Antibody mutants against the tRNA-binding domain of methionine–tRNA ligase

The surface this antibody Fv covers is a patch of loops and short strands, mixing hydrophobic and charged side chains, on the tRNA-binding domain of methionine–tRNA ligase from Methanothrix thermoacetophila. All structures and effects on binding described here are computed, not measured.

Target sequence: QFKALDLRVGTVLEAERIKGSDKLLRLIVDIGEKRQIVAGIAKMYKPEELVGRQVVVVANLEPVKIFGVESRGMLLAADINGDAVLLKPDKEVPAGCGIR

Starting design: VH: QVQLVQSGAEVKKPGASVKVSCKASGYTLILNVIHWVRQAPGQGLEWMGRIVIHLDLTKYAPRLQDRVTMTRDTSTSTVYMELSSLRSEDTAVYYCARGRDKRESIAYWGQGTTVTVSS VL: DVVMTQSPLSLPVTLGQPASISCKSSQSLLDSDGYTKLNWFQQRPGQSPRRLIYEASNLDSGVPDRFSGSGSGTDFTLKISRVEAEDVGVYYCMQNLDDVWTFGQGTRLEIK

Backbone model:
């Protein structure tokens, strides 16, 4: 059941706010290939602090277009009273690494 | 295999509300987008809206947005559609549906839930 | 909303003969990534809808190859090369270009 999720380490290449939303960011994440992701993390993170950061990506998300932006992934985060705090590897690893 | 199983038939009076459930047979619901489509007797299909599960983010058809609410409970792998201020023209079979492919669409359909609104 | 218009609305067909259903949209269904966001569904009597075609021409898994889809922009066609008794039902086109989706009115296919 853990194996039902295609989990990969990603490196954030681009981040920007989505026009029309104060809660969503558009990310381009390197998971061994570039992946566009819409993430609900704007409350906790500014775009500029995300570029270069490593994250954990669920890569088998059902695609969806949100405010005209296609999302093909989801970021894993710790939930602290509804606030999302992103997960990352403890040490820097190559983008696209699997998770066991 | 993913299956979408819906709650049973309902009979309602005008002015009431109805809440239809749609249970995914796996706990991968968080990966999904769930759509709702209805069909009045002898009529065509009408898209009602969808919910992006992991973001709890909804979009509704403009004709219905004042009366429809979609929610999810990931702990029970269940999505709900609630339609308020029911009218006789809301009599229909209500379907939940989700995609299967790597591009956005709908491919898997629930069995349908009949809602009858009569005085 | 994008308006989807099907023709004919009723289509009596002789067994073994071809059938063709038209769907026209009020605007282009070509998205910014080059995909045509047009789908075809079949609904047999008493059943939930079943997807036949996605992205205008891609046959869904398990759908017989006598079904094909074509078209681009605003004009689309579903064809059945040789109609079988099991093909009786209502056929719908649907656009999923943006975040508000719409269906055509449906085309009822009957064996005459």

Binder residues are marked HC (heavy chain) or LC (light chain), and unmarked residues are the target's. Numbering is sequential along each chain. At the start, HC Leu31, HC Asn32, HC Val33 and HC Gly99 hydrogen-bond to Glu62. CDR-H2 covers Leu61, Val64, Ile66 and Met74, while HC Glu104 in CDR-H3 lies along Pro63 to Lys65.

1. Q: Does the mutant with HC L57F and LC L97Q bind more tightly or more loosely than the starting design? A: More loosely, by prediction. The phenylalanine in CDR-H2 keeps leucine's contact with Ile66 and adds Phe67, while the glutamine in CDR-L3 gives up a faint touch on Lys65. Either mutation could be responsible, and neither is kept.

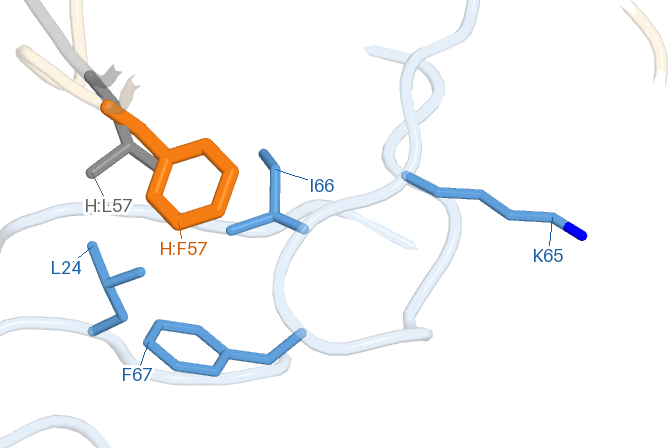
HC L57F is shown with the old side chain gray, the new one orange, and target Leu24, Lys65, Ile66 and Phe67 blue. Each close-up shows one of several predicted models, with close polar atoms joined by dashes; a bond that most other predictions lack is treated as absent in the text.

2. Q: Does HC R50W improve recognition of the target? A: No, predicted recognition worsens, so the starting design stays. The CDR-H2 arginine grazes Val64 and Lys65, and tryptophan adds only a brush with Ile66. LC Asp31 gains a salt bridge to Lys65, but HC Glu104 loses its hydrogen bond to that residue's backbone, suggesting that the bulky ring disturbs its neighbors.

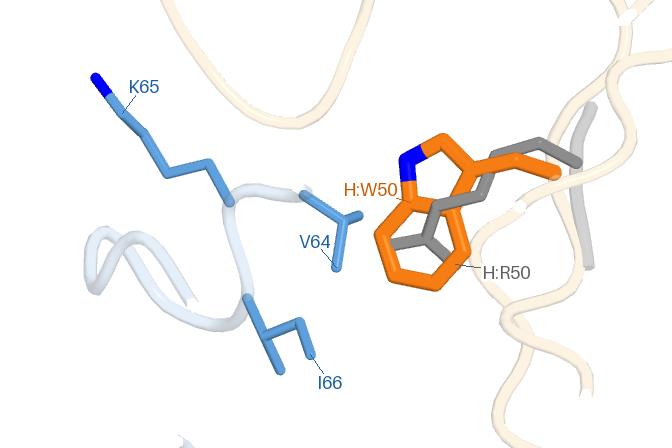
HC R50W is shown with target Val64, Lys65 and Ile66.

3. Q: Is HC R103I worth making? A: Probably, yes: a gain in binding is predicted, and this mutant becomes the best design so far. Arginine and isoleucine alike only skim Pro63 from CDR-H3, so the contacts do not explain the gain. A less flexible, uncharged side chain may help the loop settle.

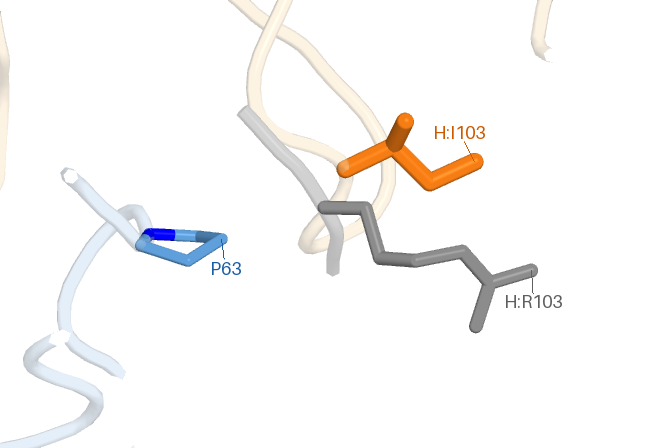
HC R103I is shown with target Pro63.

4. Q: What does LC N96D do to affinity? A: Predicted affinity falls sharply, and the mutation is dropped. Neither side chain at this CDR-L3 position makes lasting contact with the target. Yet HC Gly99 loses its hydrogen bond to Glu62, and HC Glu104 comes away from Pro63 and Val64. The new charge may act indirectly by displacing CDR-H3.

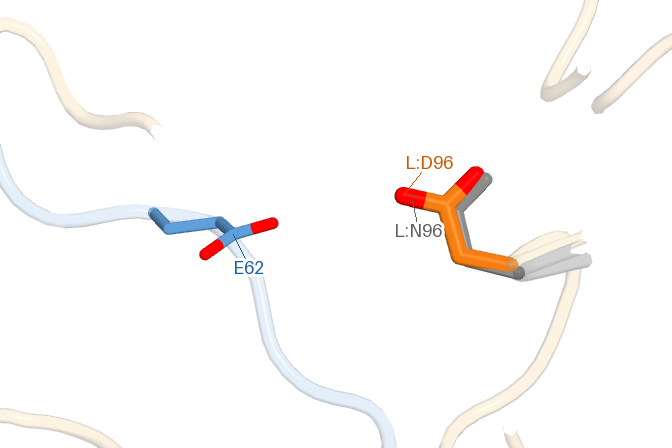
LC N96D is shown with target Glu62, the old binder laid onto the new pose.

5. Q: Do HC T28I and HC L57D make binding tighter or looser than in the best design so far? A: Much looser in the model, so neither is kept. HC residue 28, in CDR-H1, trades a faint touch on Ala4 for contact with Gln1. Aspartate hardly reaches Ile66, which leucine rests against. A charge beside that hydrophobic side chain is a plausible cost, though it is not tested alone.

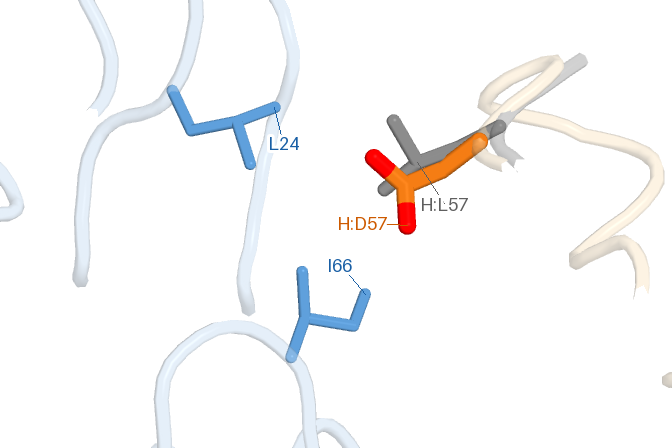
HC L57D is shown with target Leu24 and Ile66.

6. Q: Do HC V33Y and LC L97D improve recognition? A: No, computed recognition is far worse, and both are discarded. Tyrosine still lies against Glu62 and Val64, but the backbone hydrogen bonds to Glu62 from this position and HC Gly99 disappear. The aspartate loses the backbone bond that LC Leu97 now makes to Lys65. Either disruption could matter.

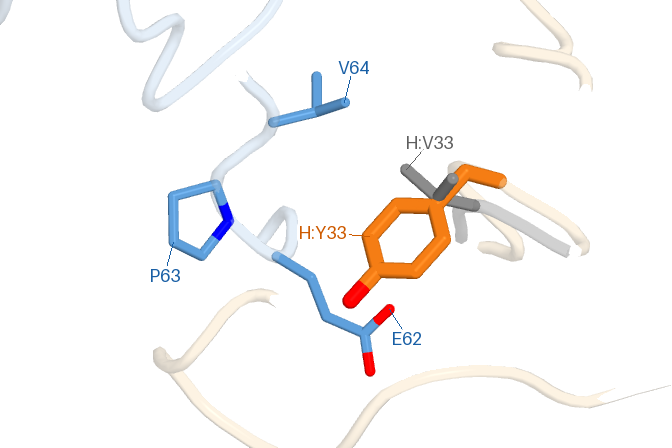
HC V33Y is shown with target Glu62, Pro63 and Val64.

7. Q: Is HC N32D with HC G99A worthwhile? A: Probably not; binding is predicted to fall steeply, and the pair is set aside. Aspartate replaces asparagine's hydrogen bond to Glu62 with a like charge nearby. Alanine loses glycine's backbone bond to Glu62, and HC Val33 lets go of it too. Together they appear to spoil a site suited to holding a carboxylate.

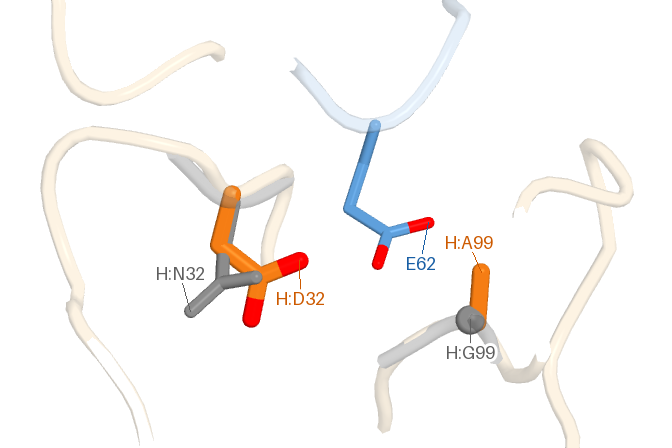
HC N32D and HC G99A are shown with target Glu62.

8. Q: How do HC N32R and HC R50W affect affinity? A: Modelled affinity decreases greatly, so neither stays. Where asparagine bonds to Glu62, the long arginine reaches on to Leu61, Ser71 and Gly73. Meanwhile HC Leu31 loses its hold on Leu5, Asn60 and Glu62, and tryptophan lacks the bond that HC Arg50 now makes to the Lys65 backbone. The new contacts apparently cannot replace the old.

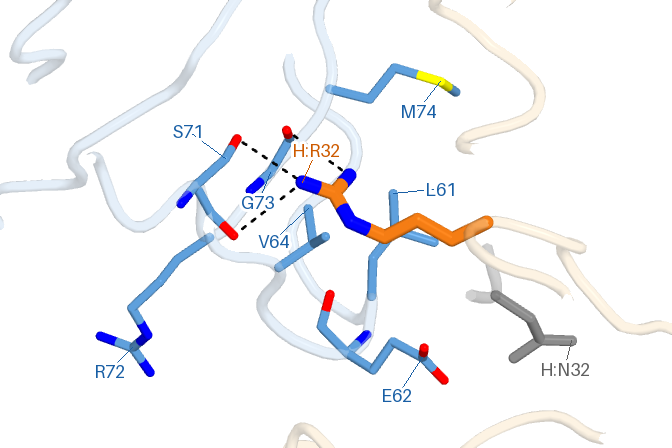
HC N32R is shown with target residues including Leu61, Glu62, Ser71 and Gly73.

9. Q: With HC Y27W and HC L31Y, is binding tighter or looser? A: Looser, according to the prediction, and both are dropped. Tryptophan gives up the contact of HC Tyr27 with Gln1. The new tyrosine keeps Leu5 and reaches Leu61 and Met74, but loses leucine's Asn60 contact and backbone bond to Glu62. HC His54 also leaves Leu61, perhaps crowded out by the ring.

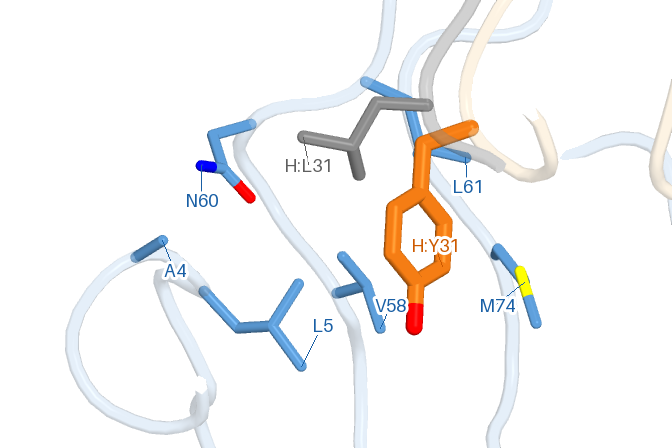
HC L31Y is shown with target residues including Leu5, Asn60, Leu61 and Met74.

10. Q: Does HC G99K confer better recognition? A: No, predicted recognition worsens greatly, and glycine stays. Despite its opposite charge, lysine only grazes Glu62, and glycine's backbone bond is gone. HC Glu104 also loses its grip along Pro63 to Lys65. This part of CDR-H3 probably has little room for a side chain.

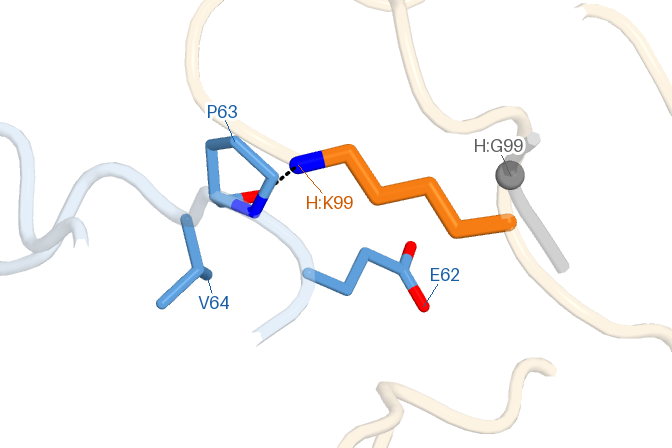
HC G99K is shown with target Glu62, Pro63 and Val64.

11. Q: Are HC I30Y and LC D98Q worth adopting? A: Probably not; binding is expected to fall, so both are left out. Tyrosine meets Met74 as isoleucine does, glutamine loses aspartate's slight contact with Lys65, and HC Leu31 moves from Asn60 to Leu61. Removing an acid near Lys65 may hurt, but these small changes give no clear explanation.

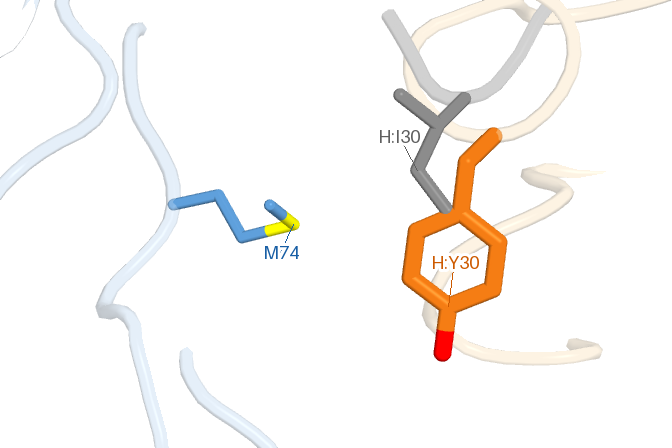
HC I30Y is shown with target Met74.

12. Q: What is the effect of HC R100D and HC E104F on affinity? A: Predicted affinity increases, and both join HC R103I in the best design so far. Phenylalanine gives up glutamate's bond to the Lys65 backbone, but lies across Pro63, Val64 and Lys65 and removes a negative charge near Glu70. Aspartate brushes Glu62 and Pro63, where arginine has no lasting contact, and HC Asp101 meets Asn60. Nonpolar cover and less repulsion may help, though neither mutation is isolated.

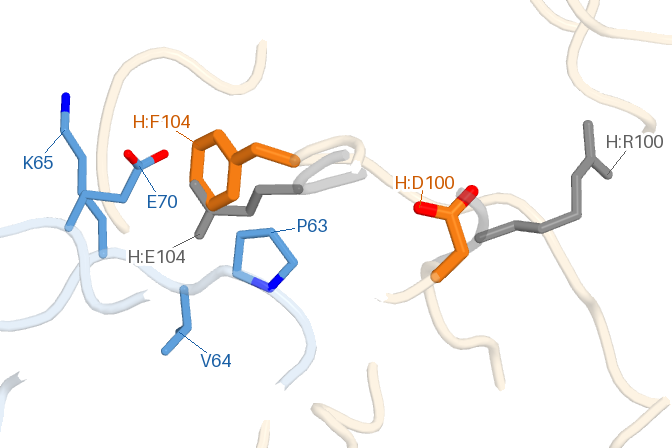
HC E104F and HC R100D are shown with target Pro63, Val64, Lys65 and Glu70.

13. Q: Does the HC H54I mutant bind more tightly or more loosely than the best design so far? A: Far more loosely in the model, so histidine stays. Both side chains sit against Leu61 and Met74, although HC Ile30 loses Met74 in the mutant. That hardly explains so large a drop; a flat ring may fit here better than a branched chain.

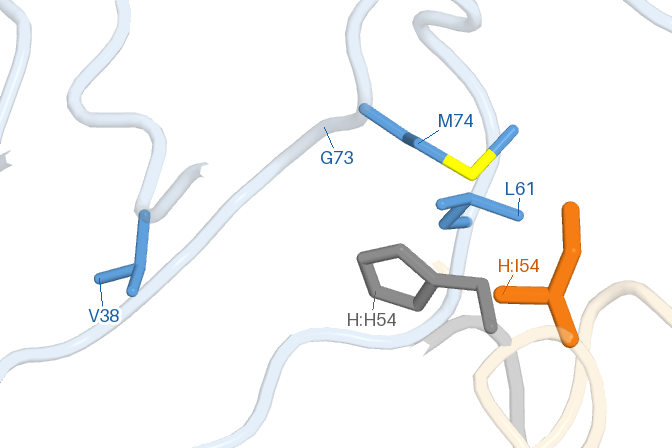
HC H54I is shown with target Val38, Leu61, Gly73 and Met74.

14. Q: Do HC V52I and HC G99K improve recognition? A: No, it is predicted to be much worse, and neither is kept. Isoleucine retains valine's contacts with Val64 and Ile66. Lysine this time forms a salt bridge with Glu62 in place of glycine's backbone bond, but the binder shifts, breaking hydrogen bonds from HC Arg50 to Lys65 and HC Lys102 to Arg72. Making room for lysine may cost more than the charge pair returns.

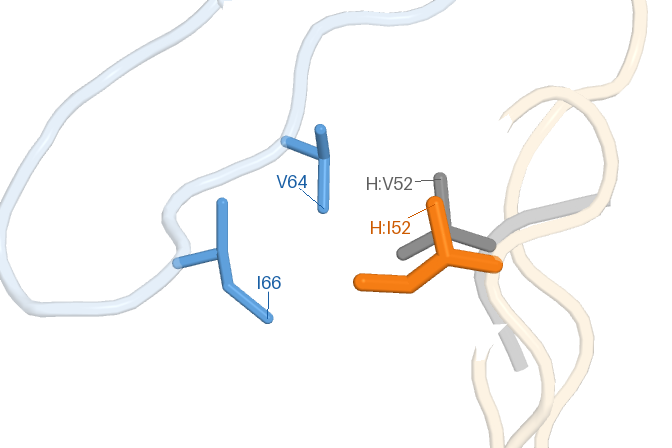
HC V52I is shown with target Val64 and Ile66.

15. Q: Is it worth combining HC V33Y and HC R98Y? A: Probably not; a large loss of binding is predicted, and both are discarded. HC residue 98 only skims Glu62 either way. HC Tyr33 again lacks valine's backbone bond to Glu62, and HC Leu31 loses its Glu62 bond and its Leu5 contact. The repeat suggests that tyrosine is too bulky here, though it is never tested alone.

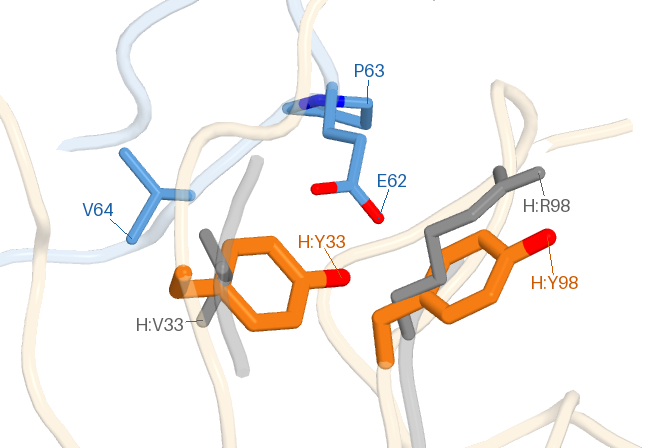
HC V33Y and HC R98Y are shown with target Glu62, Pro63 and Val64.

16. Q: How does LC D31H affect affinity? A: Computed affinity drops sharply, so aspartate remains. This CDR-L1 aspartate forms a salt bridge with Lys65. Histidine still touches and hydrogen-bonds to the lysine, but that bridge is lost, as is the one from LC Asp98. A mostly neutral ring seems a poor substitute for negative charge here.

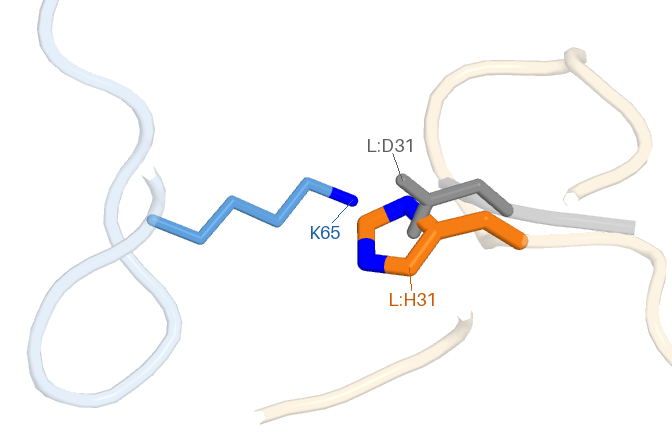
LC D31H is shown with target Lys65.

17. Q: Do HC N32H and LC D99E tighten or loosen binding? A: They are predicted to tighten it, and both are kept. Histidine preserves asparagine's hydrogen bond to Glu62 and also rests against it. In CDR-L3, aspartate only brushes Lys65 and Phe67, whereas the longer glutamate meets Ile66 and bonds to the Phe67 backbone. These gains seem to outweigh losing the LC Asp98 bridge to Lys65 and the HC Asp101 contact with Asn60, but the credit cannot be divided.

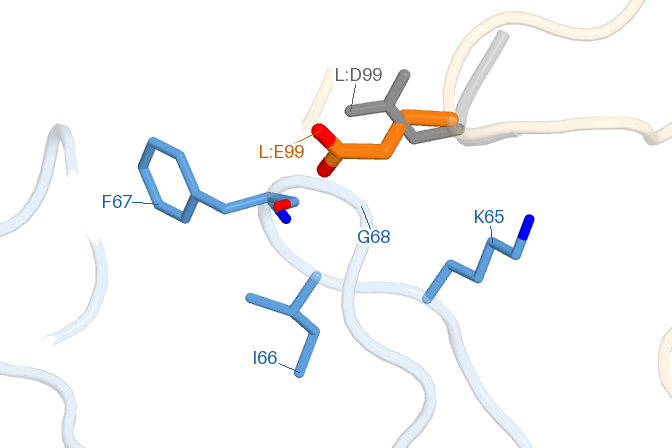
LC D99E is shown with target Lys65, Ile66, Phe67 and Gly68.

The best design overall is mutant 17, which carries HC N32H, HC R100D, HC R103I, HC E104F and LC D99E. It is predicted to bind far better than the start, and its interface is modelled with confidence.

Final design: VH: QVQLVQSGAEVKKPGASVKVSCKASGYTLILHVIHWVRQAPGQGLEWMGRIVIHLDLTKYAPRLQDRVTMTRDTSTSTVYMELSSLRSEDTAVYYCARGDDKIFSIAYWGQGTTVTVSS VL: DVVMTQSPLSLPVTLGQPASISCKSSQSLLDSDGYTKLNWFQQRPGQSPRRLIYEASNLDSGVPDRFSGSGSGTDFTLKISRVEAEDVGVYYCMQNLDEVWTFGQGTRLEIK

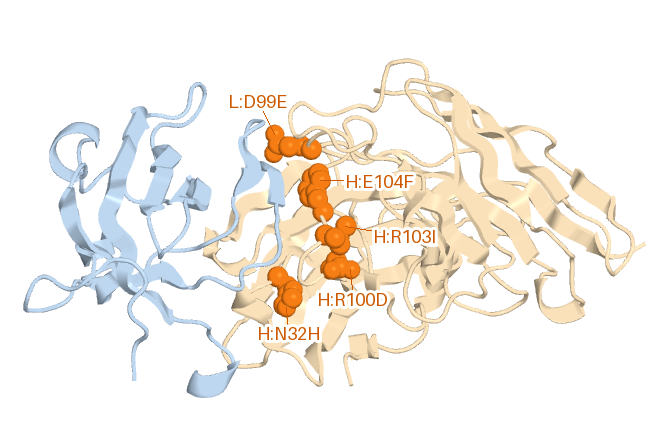
The whole final complex is shown with the target pale blue, the binder pale orange, and side chains that differ from the start as orange spheres.

The predictions favor a binder that surrounds Glu62 with hydrogen bonds, from the backbones of HC Leu31, HC Val33 and HC Gly99 and from a compact donor such as HC His32. They favor nonpolar cover alongside it, with HC Phe104 over Pro63 and Val64, HC Val52 on Val64 and HC Leu57 on Ile66, plus the HC His54 ring against Leu61 and Met74. Isoleucine is preferred to arginine at HC 103, despite little contact. Lys65 appears to want an acid at LC 31, while the target backbone there and at Phe67 bonds to HC Arg50, LC Leu97 and LC Glu99.

The predictions disfavor lysine at HC 99, tryptophan at HC 50, isoleucine at HC 54, aspartate at LC 96 and loss of the charge at LC 31. Paired mutations also argue, less firmly, against large aromatics at HC 31 and HC 33, aspartate or arginine at HC 32, and aspartate at HC 57. In these models, extra contacts do not make up for disturbing the backbone bonds around Glu62.